Designing a minibinder against an inhibitor I9 domain

A tyrosine stands at the end of a strand in the target, offering a binder both an aromatic ring to lean on and a hydroxyl to hydrogen bond with. The target is an inhibitor I9 domain-containing protein from Malpighiales, and the binder is a helical miniprotein of 94 residues.

Target sequence: MAESVPSTADSSSTASVQIVYTERTQDEEPEAYHIRTLASVLGSEDAAKEALLYSYKAAASGFSAKLTPQQVEQISKLPGVLQVVPSKKLQLHTGPGIGRLH

Starting binder: SEEEMEKFFEKAMEELEKIINNPDPSIETLEIAIRMAERLMKILYREIKKYKEKLKRNPSEEARERLLENIEMDFHFEELKDELEKRLERKRNQ

Modelled complex:
């Protein structure tokens, strides 16, 4: 029962949705590879599964996940990670307006 | 040609927007939208492969940027297709 001082992260270290582009693996299911990659930064597969939003496998390999800026820095250095970019919302899905991809 | 592909993309995007913005599309409409998304993703697959080959032969920032744009677009269509499939499943269970 120690009174823990809350670790104060400022709002700039809050997790946000990131798109992580990766090399394609031939010998592993794409989602398993993405979970393993994410787990190496988050510390466990359970944390990775909670943070993972989408696992992309069609024409290119990658995933979207909630990552803090520190985690973005860490994952960008991993072998097999090609790029990390912030997620944009699909504009096709906005209500009365017309959305466009760019 | 490149112009024909761009015009096809624009038309397909407009049709998908109409379907996504429809609050209660029919099962047939959802099935058509899913097939359209699949066709767009096949085109993007070819473009991604093309730019990967270009980068192997002649690295350039322009080719890299186009490759990344095509990948991002393919990711968006993959998510859109998943949303359409979820809507279809919900409608079939009504």
């Amino acid at each position: 029962m120690a009174e823990s001082v809350p670790s104060t992260a400022d709002s700039s270290s809050t997790a946000s949705v990131q798109i992580v582009y990766t090399e394609r693996t031939q010998d592993e299911e794409p989602e398993a590879y993405h979970i393993r990659t994410l787990a190496s930064v988050l510390g466990s597969e359970d944390a990775a599964k909670e943070a993972l939003l989408y696992s992309y496998k069609a024409a290119a390999s990658g995933f979207s996940a909630k990552l803090t800026p520190q985690q973005v820095e860490q994952i960008s250095k991993l072998p097999g990670v090609l790029q990390v970019v912030p997620s944009k919302k699909l504009q096709l899905h906005t209500g009365p307006g017309i959305g466009r991809l760019h | 040609s490149e112009e024909e592909m761009e015009k096809f993309f624009e038309k397909a995007m407009e049709e998908l927007e109409k379907i996504i913005n429809n609050p209660d599309p029919s099962i047939e409409t959802l099935e058509i939208a899913i097939r359209m998304a699949e066709r767009l993703m096949k085109i993007l697959y070819r473009e991604i492969k093309k730019y990967k080959e270009k980068l192997k032969r002649n690295p350039s920032e322009e080719a890299r940027e186009r490759l990344l744009e095509n990948i991002e677009m393919d990711f968006h269509f993959e998510e859109l297709k998943d949303e359409l499939e979820k809507r279809l499943e919900r409608k079939r269970n009504q």

Every structure and binding outcome described here is computed, not measured.

That tyrosine is the target's Tyr56. The binder's third helix meets it with Phe75, Glu78 and Glu79, and also runs past the target's Tyr21, Tyr54 and the loop from Lys57 to Ser61. Each step makes one or two substitutions in the parent, the best binder so far, and is compared with it.

1. What happens when E78S and D82Q remove two negative charges from helix 3? Result: The pair is predicted to destabilize the complex strongly. Binder Glu78 lies against target Tyr56 and Ala58 and hydrogen bonds to the Lys57 backbone, whereas serine keeps only Tyr56. Binder residue 82 still meets target Tyr54, which gains a hydrogen bond from binder Glu83 as the pose shifts. Losing the grip on the loop is a plausible cause, but neither substitution is tested alone.

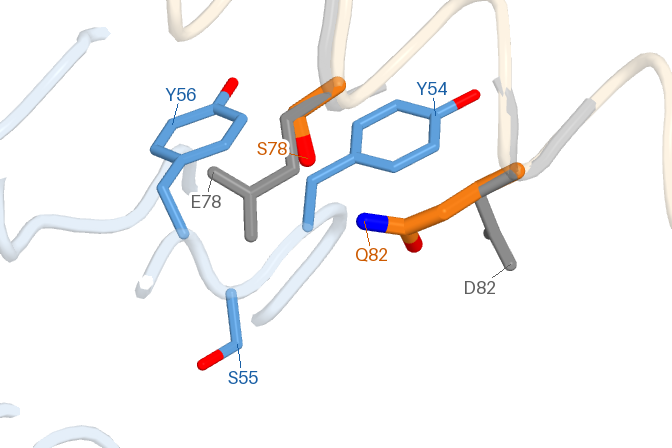
E78S and D82Q by target Tyr54, Ser55 and Tyr56, with the old binder laid onto the new pose, old side chains gray, new ones orange and target residues blue. The close-ups each come from a single predicted structure, whose polar contacts are dashed; the description keeps to bonds found in a majority of the models.

2. What does I71V, one carbon less on helix 3, do? Result: It is predicted to stabilize the complex and is carried forward. Valine touches target Tyr21 and Ala60, just as isoleucine does. The pose adjusts, bringing binder Leu68 against target Gln83 and letting binder Asp82 hydrogen bond to target Tyr54. The smaller side chain may allow the helix to settle more favorably.

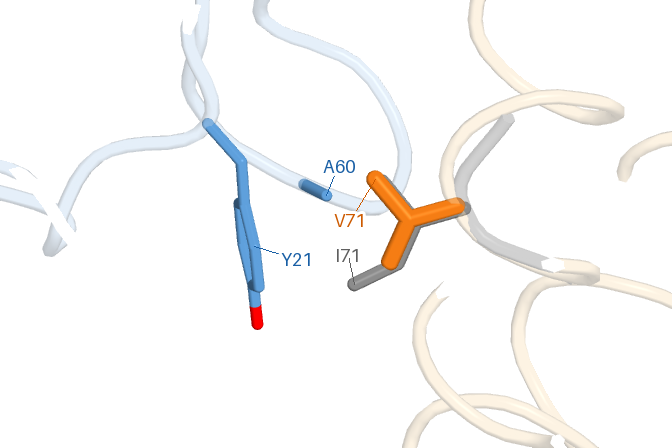
I71V beside target Tyr21 and Ala60.

3. How does H76A, further along the helix, fare? Result: Predicted stability is about the same, and the parent stays. Histidine rests on target Leu90, while alanine has no lasting partner, so that contact seems to contribute little.

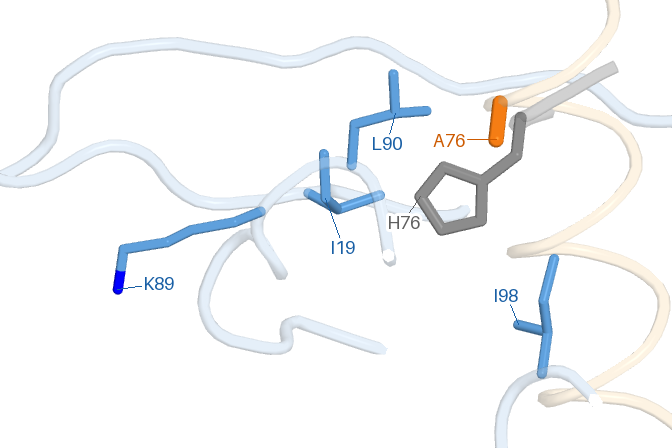
H76A with target Ile19, Lys89, Leu90 and Ile98.

4. What follows from R64I, early in helix 3? Result: Strong destabilization of the complex is predicted. Arginine hydrogen bonds to the target's Gln83 and Leu82 backbone, and isoleucine makes no stable contact. A short, nonpolar side chain probably cannot serve this polar spot.

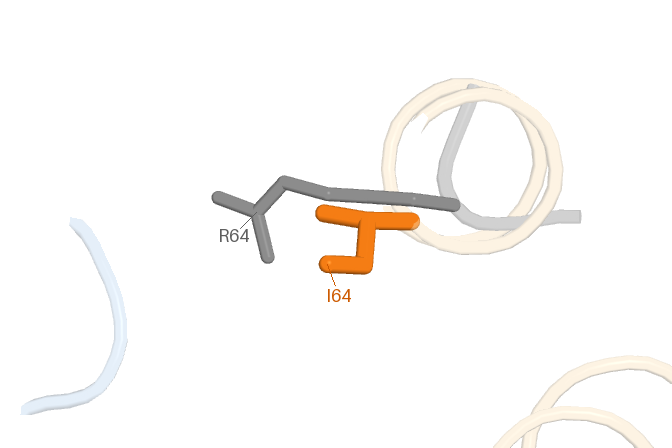
R64I, with no target residue near enough to draw.

5. What if F75T puts threonine in the middle of helix 3? Result: It is predicted to destabilize the complex greatly. Phenylalanine nestles among target Ile19, Tyr56, Ala60, Ser61 and Gly62, but threonine reaches only Tyr56. Binder Arg64 and Asp82 lose their hydrogen bonds to target Gln83 and Tyr54, although binder Asp74 gains one to the target's Ala60 backbone. Threonine likely matches the shape of this pocket poorly.

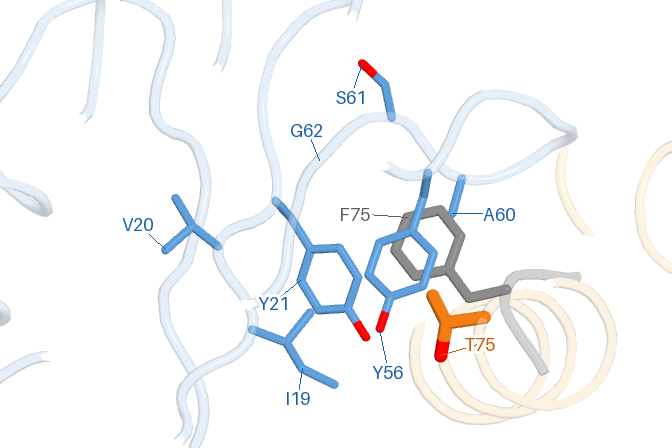
F75T among target Ile19, Tyr21, Tyr56 and Ala60.

6. How do L67Y and E69R, both on helix 3, act together? Result: They are predicted to destabilize the complex. Binder Leu67 grazes target Tyr21, and tyrosine holds no contact. Binder Glu69 has no regular partner, but arginine there brings a positive charge near target Lys88. Binder His76 also leaves target Leu90. Charge repulsion may contribute, though the two effects cannot be separated.

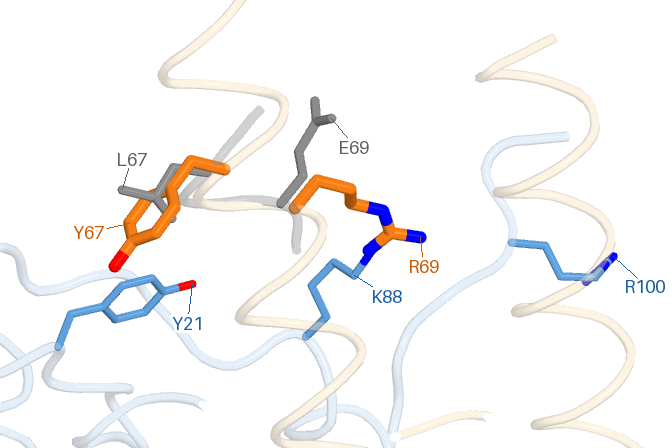
L67Y and E69R with target Tyr21, Lys88 and Arg100.

7. What comes of pairing Y45F on helix 2 with F75M? Result: The prediction is a strongly destabilized complex. Binder residue 45 touches target Ala59 with or without its hydroxyl. Methionine meets target Ile19, Tyr21 and Tyr56 but gives up Ala60, Ser61 and Gly62. The binder's Arg64 and Leu68 also lose interactions with target Gln83, and its Val71 leaves target Ala60. This step alone cannot assign the blame.

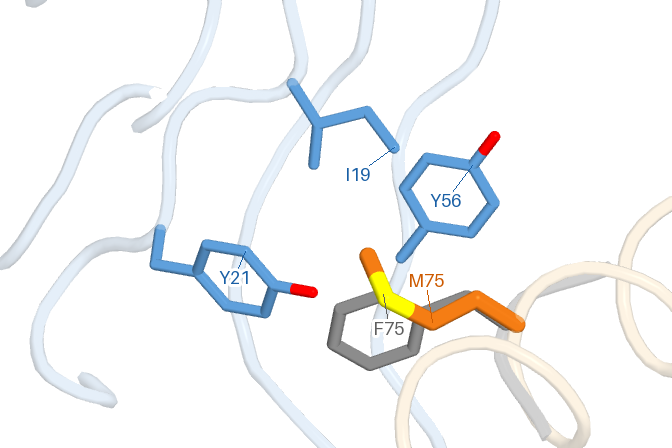
F75M beside target Ile19, Tyr21 and Tyr56.

8. What does F75M do alone? Result: It too is predicted to destabilize the complex strongly. Methionine makes the same exchange of contacts, and binder Leu68 again parts from target Gln83. The penalty therefore does not require Y45F, and a flexible chain seems a poor stand-in for the flat phenyl ring.

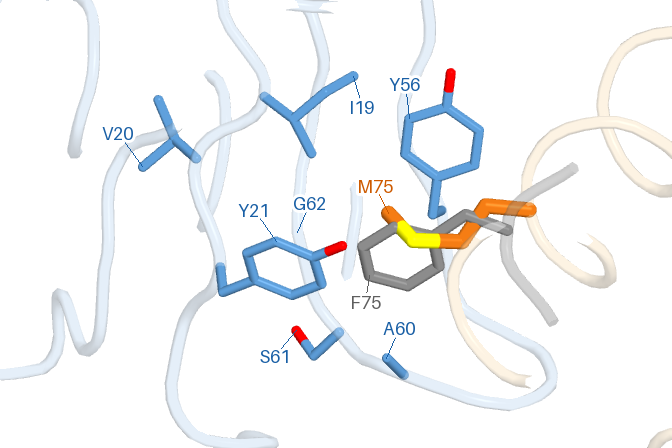
F75M among target Ile19, Tyr21, Tyr56 and Gly62.

9. What about E6K on helix 1 combined with R64K? Result: Predicted stability hardly changes, so the parent is kept. Binder residue 6 has no steady partner in either form. Lys64 lacks the arginine's hydrogen bonds and only brushes target Gln83. Set beside R64I, this suggests that a long, positive side chain matters more than those bonds, unless E6K is compensating.

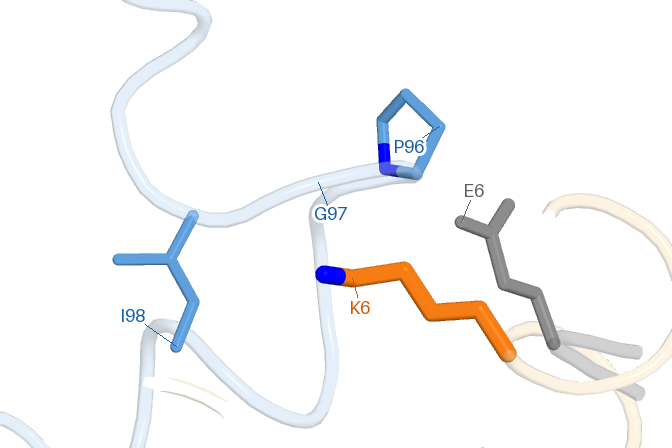
E6K near target Pro96, Gly97 and Ile98.

10. How does the pocket respond to F75L? Result: Leucine is predicted to destabilize the complex severely. It touches target Ile19, Tyr21 and Tyr56 but misses the stretch from Ala60 to Gly62 that phenylalanine covers. Binder Arg64 loses its bond to target Gln83, and binder Val71 leaves target Ala60. Hydrophobicity alone is apparently insufficient.

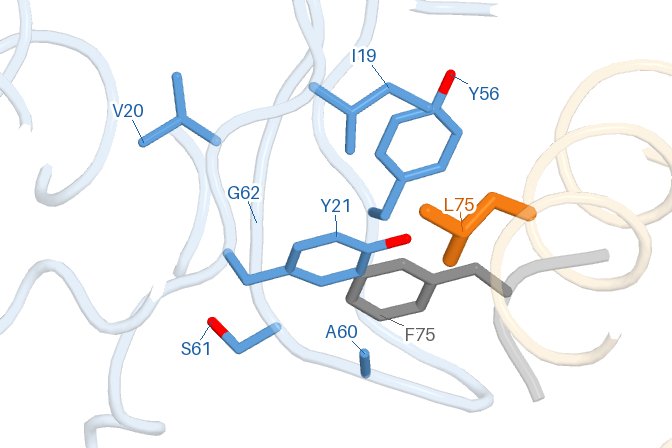
F75L among target Ile19, Tyr21, Tyr56 and Ala60.

11. What is the effect of M13Y on helix 1? Result: The complex is predicted to be about as stable as before, and the parent remains. Methionine has no persistent contact, and tyrosine merely skims target Leu92, probably too lightly to matter.

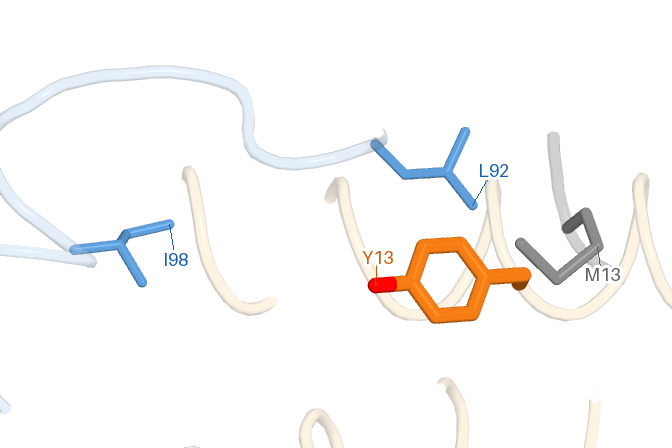
M13Y near target Leu92 and Ile98.

12. Where do L67V and D74Q on helix 3 lead? Result: Together they are predicted to destabilize the complex greatly. Valine grazes target Tyr21, much as leucine does. Glutamine stays against target Ala59 but loses the aspartate's hydrogen bond to its backbone. That bond is the likelier cause, since a short carboxylate suits a backbone NH, but L67V may share responsibility.

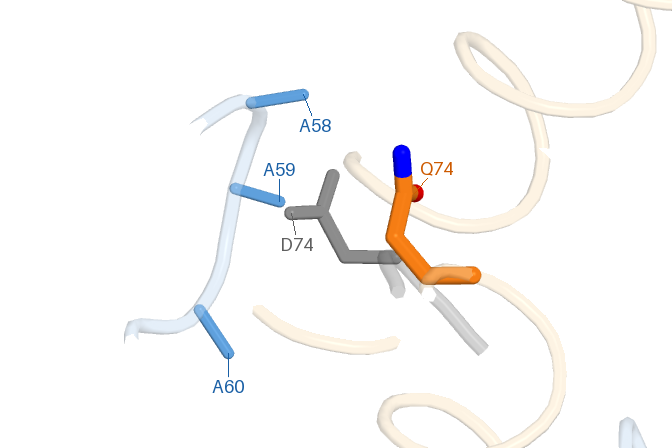
D74Q beside target Ala58, Ala59 and Ala60.

13. What happens with the larger ring of F75W? Result: It is predicted to destabilize the complex strongly. No reliable pose emerges, so tryptophan's contacts cannot be compared with phenylalanine's or used to explain the outcome.

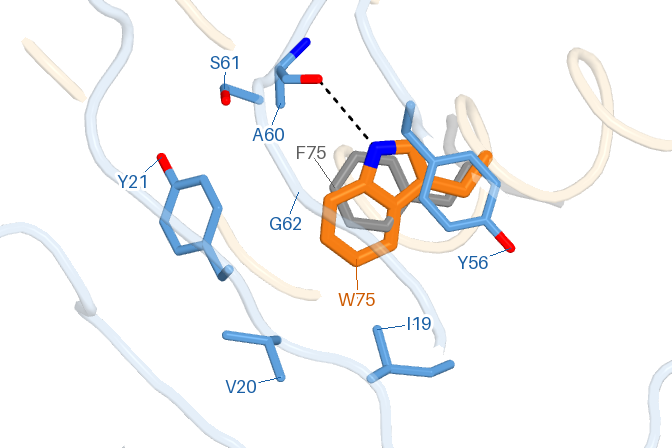
F75W with target Ile19, Tyr21, Tyr56 and Ser61.

14. How do E17L on helix 1 and Y45A on helix 2 fare? Result: The pair is predicted to stabilize the complex, and both enter the parent. Binder Glu17 has no lasting contact, whereas leucine reaches target Leu90, which binder His76 vacates in the shifted pose. Alanine retains only a trace of the tyrosine's contact with target Ala59. The new hydrophobic contact may help, as may the reduced bulk, but neither is isolated.

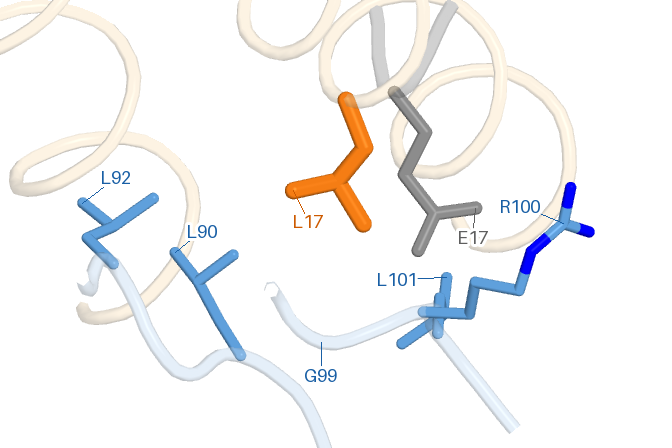
E17L with target Leu90, Leu92 and Leu101.

15. What does E72L on helix 3 change? Result: It is predicted to stabilize the complex, giving a new parent. Glutamate lies against target Val85, and leucine spans both Val85 and Ile19. Binder His76 regains target Leu90, while binder Arg64 loses its bond to the target's Leu82 backbone. These nonpolar strand residues presumably prefer a hydrocarbon neighbor to a charged one.

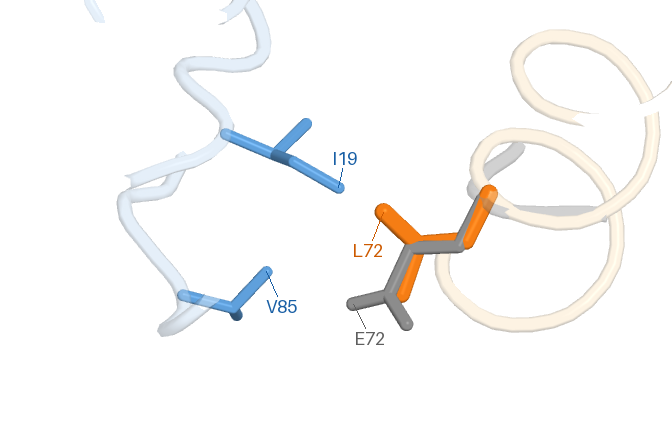
E72L beside target Ile19 and Val85.

16. What about R90E, a charge reversal late in helix 3? Result: Predicted stability is essentially unchanged, and the parent stands. Neither side chain engages the target, which fits that outcome.

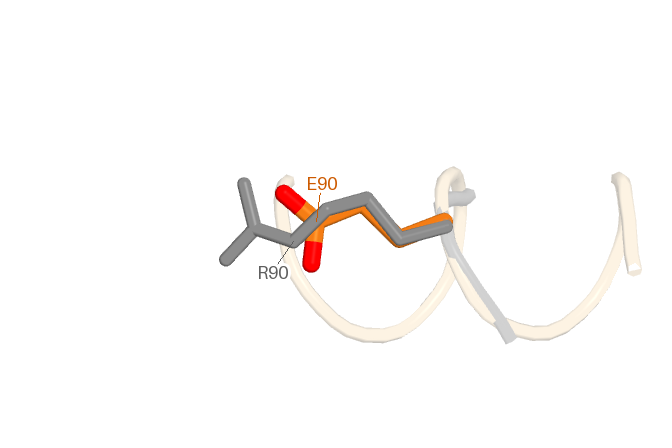
R90E, with no target residue close enough to show.

17. How does F75W behave in the current parent? Result: Strong destabilization is again predicted. Tryptophan keeps phenylalanine's partners and adds a hydrogen bond to the target's Ala60 backbone. However, binder Leu68, Val71 and Leu72 lose target Gln83, Tyr21 and Val85 respectively, with Leu72 picking up target Leu90. The larger ring seems to fit at its neighbors' expense.

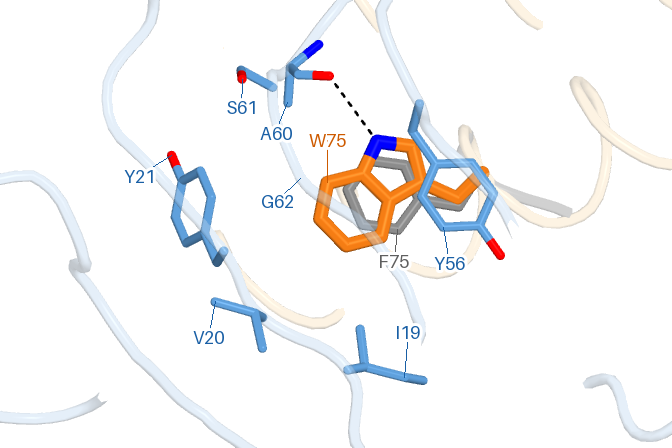
F75W among target Ile19, Tyr21, Tyr56 and Ala60.

18. What if D74Y places a ring beside the target's loop? Result: This substitution is predicted to destabilize the complex. Tyrosine lies on target Ala58 and Ala59 but forfeits the aspartate's bond to the Ala59 backbone. Binder Glu78 loses target Ala58, and binder His76 loses target Leu90. As with D74Q, packing does not appear to replace the hydrogen bond.

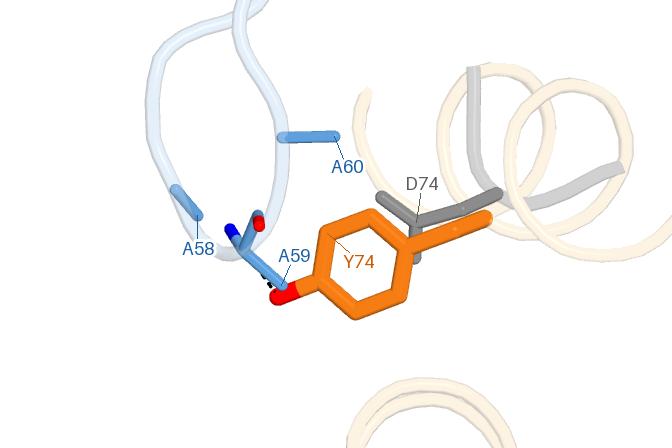
D74Y beside target Ala58, Ala59 and Ala60.

19. What happens when F75A trims the side chain to a methyl? Result: The complex is predicted to be greatly destabilized. Of the target's pocket residues, alanine touches only Tyr56. Binder Ile48 and Asp74 find new contacts with target Ala59 and Ala60 respectively, but these apparently cannot make up for the missing ring.

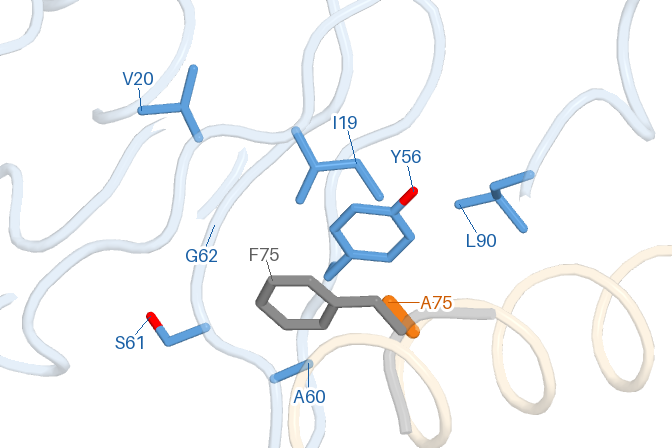
F75A among target Ile19, Tyr56, Ala60 and Gly62.

The best design overall comes from step 15 and carries E17L, Y45A, I71V and E72L. It is predicted to form a far more stable complex than the starting binder, with a confidently modelled interface.

Final binder: SEEEMEKFFEKAMEELLKIINNPDPSIETLEIAIRMAERLMKILAREIKKYKEKLKRNPSEEARERLLENVLMDFHFEELKDELEKRLERKRNQ

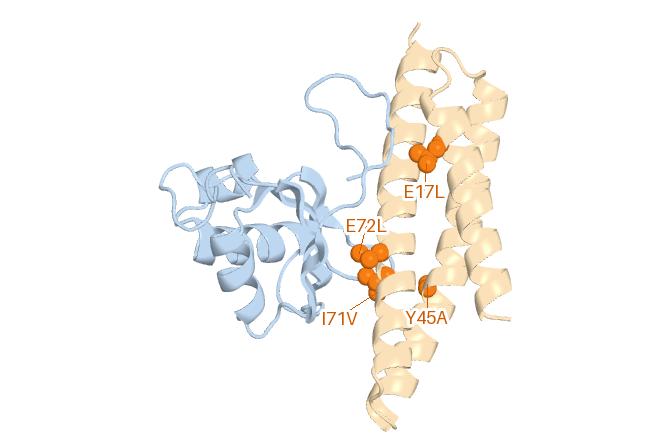
The final complex, with the target pale blue, the binder pale orange and side chains that differ from the start as orange spheres.

The predictions favor a helix centered on binder Phe75, whose ring fits among target Ile19, Tyr21, Tyr56 and Ala60 to Gly62. Modest hydrophobic side chains suit the binder positions nearby: Val71 on target Tyr21 and Ala60, Leu72 on target Ile19 and Val85, and Leu68 on target Gln83. In the final model, binder Leu17 and Leu80 extend the packing to target Leu101, although Leu17 is tested only together with Ala45.

Around this core, the predictions favor acidic binder residues that accept hydrogen bonds: Asp74 and Glu78 from the target backbone between Lys57 and Ala59, Glu79 from target Tyr56, and Asp82 from target Tyr54. Of these, only Asp74 is tested alone. Binder position 64 appears to prefer a long, positive side chain. The changes to avoid in the binder are any smaller or larger replacement tried for Phe75, trading backbone hydrogen bonds for packing, and possibly a positive charge near target Lys88.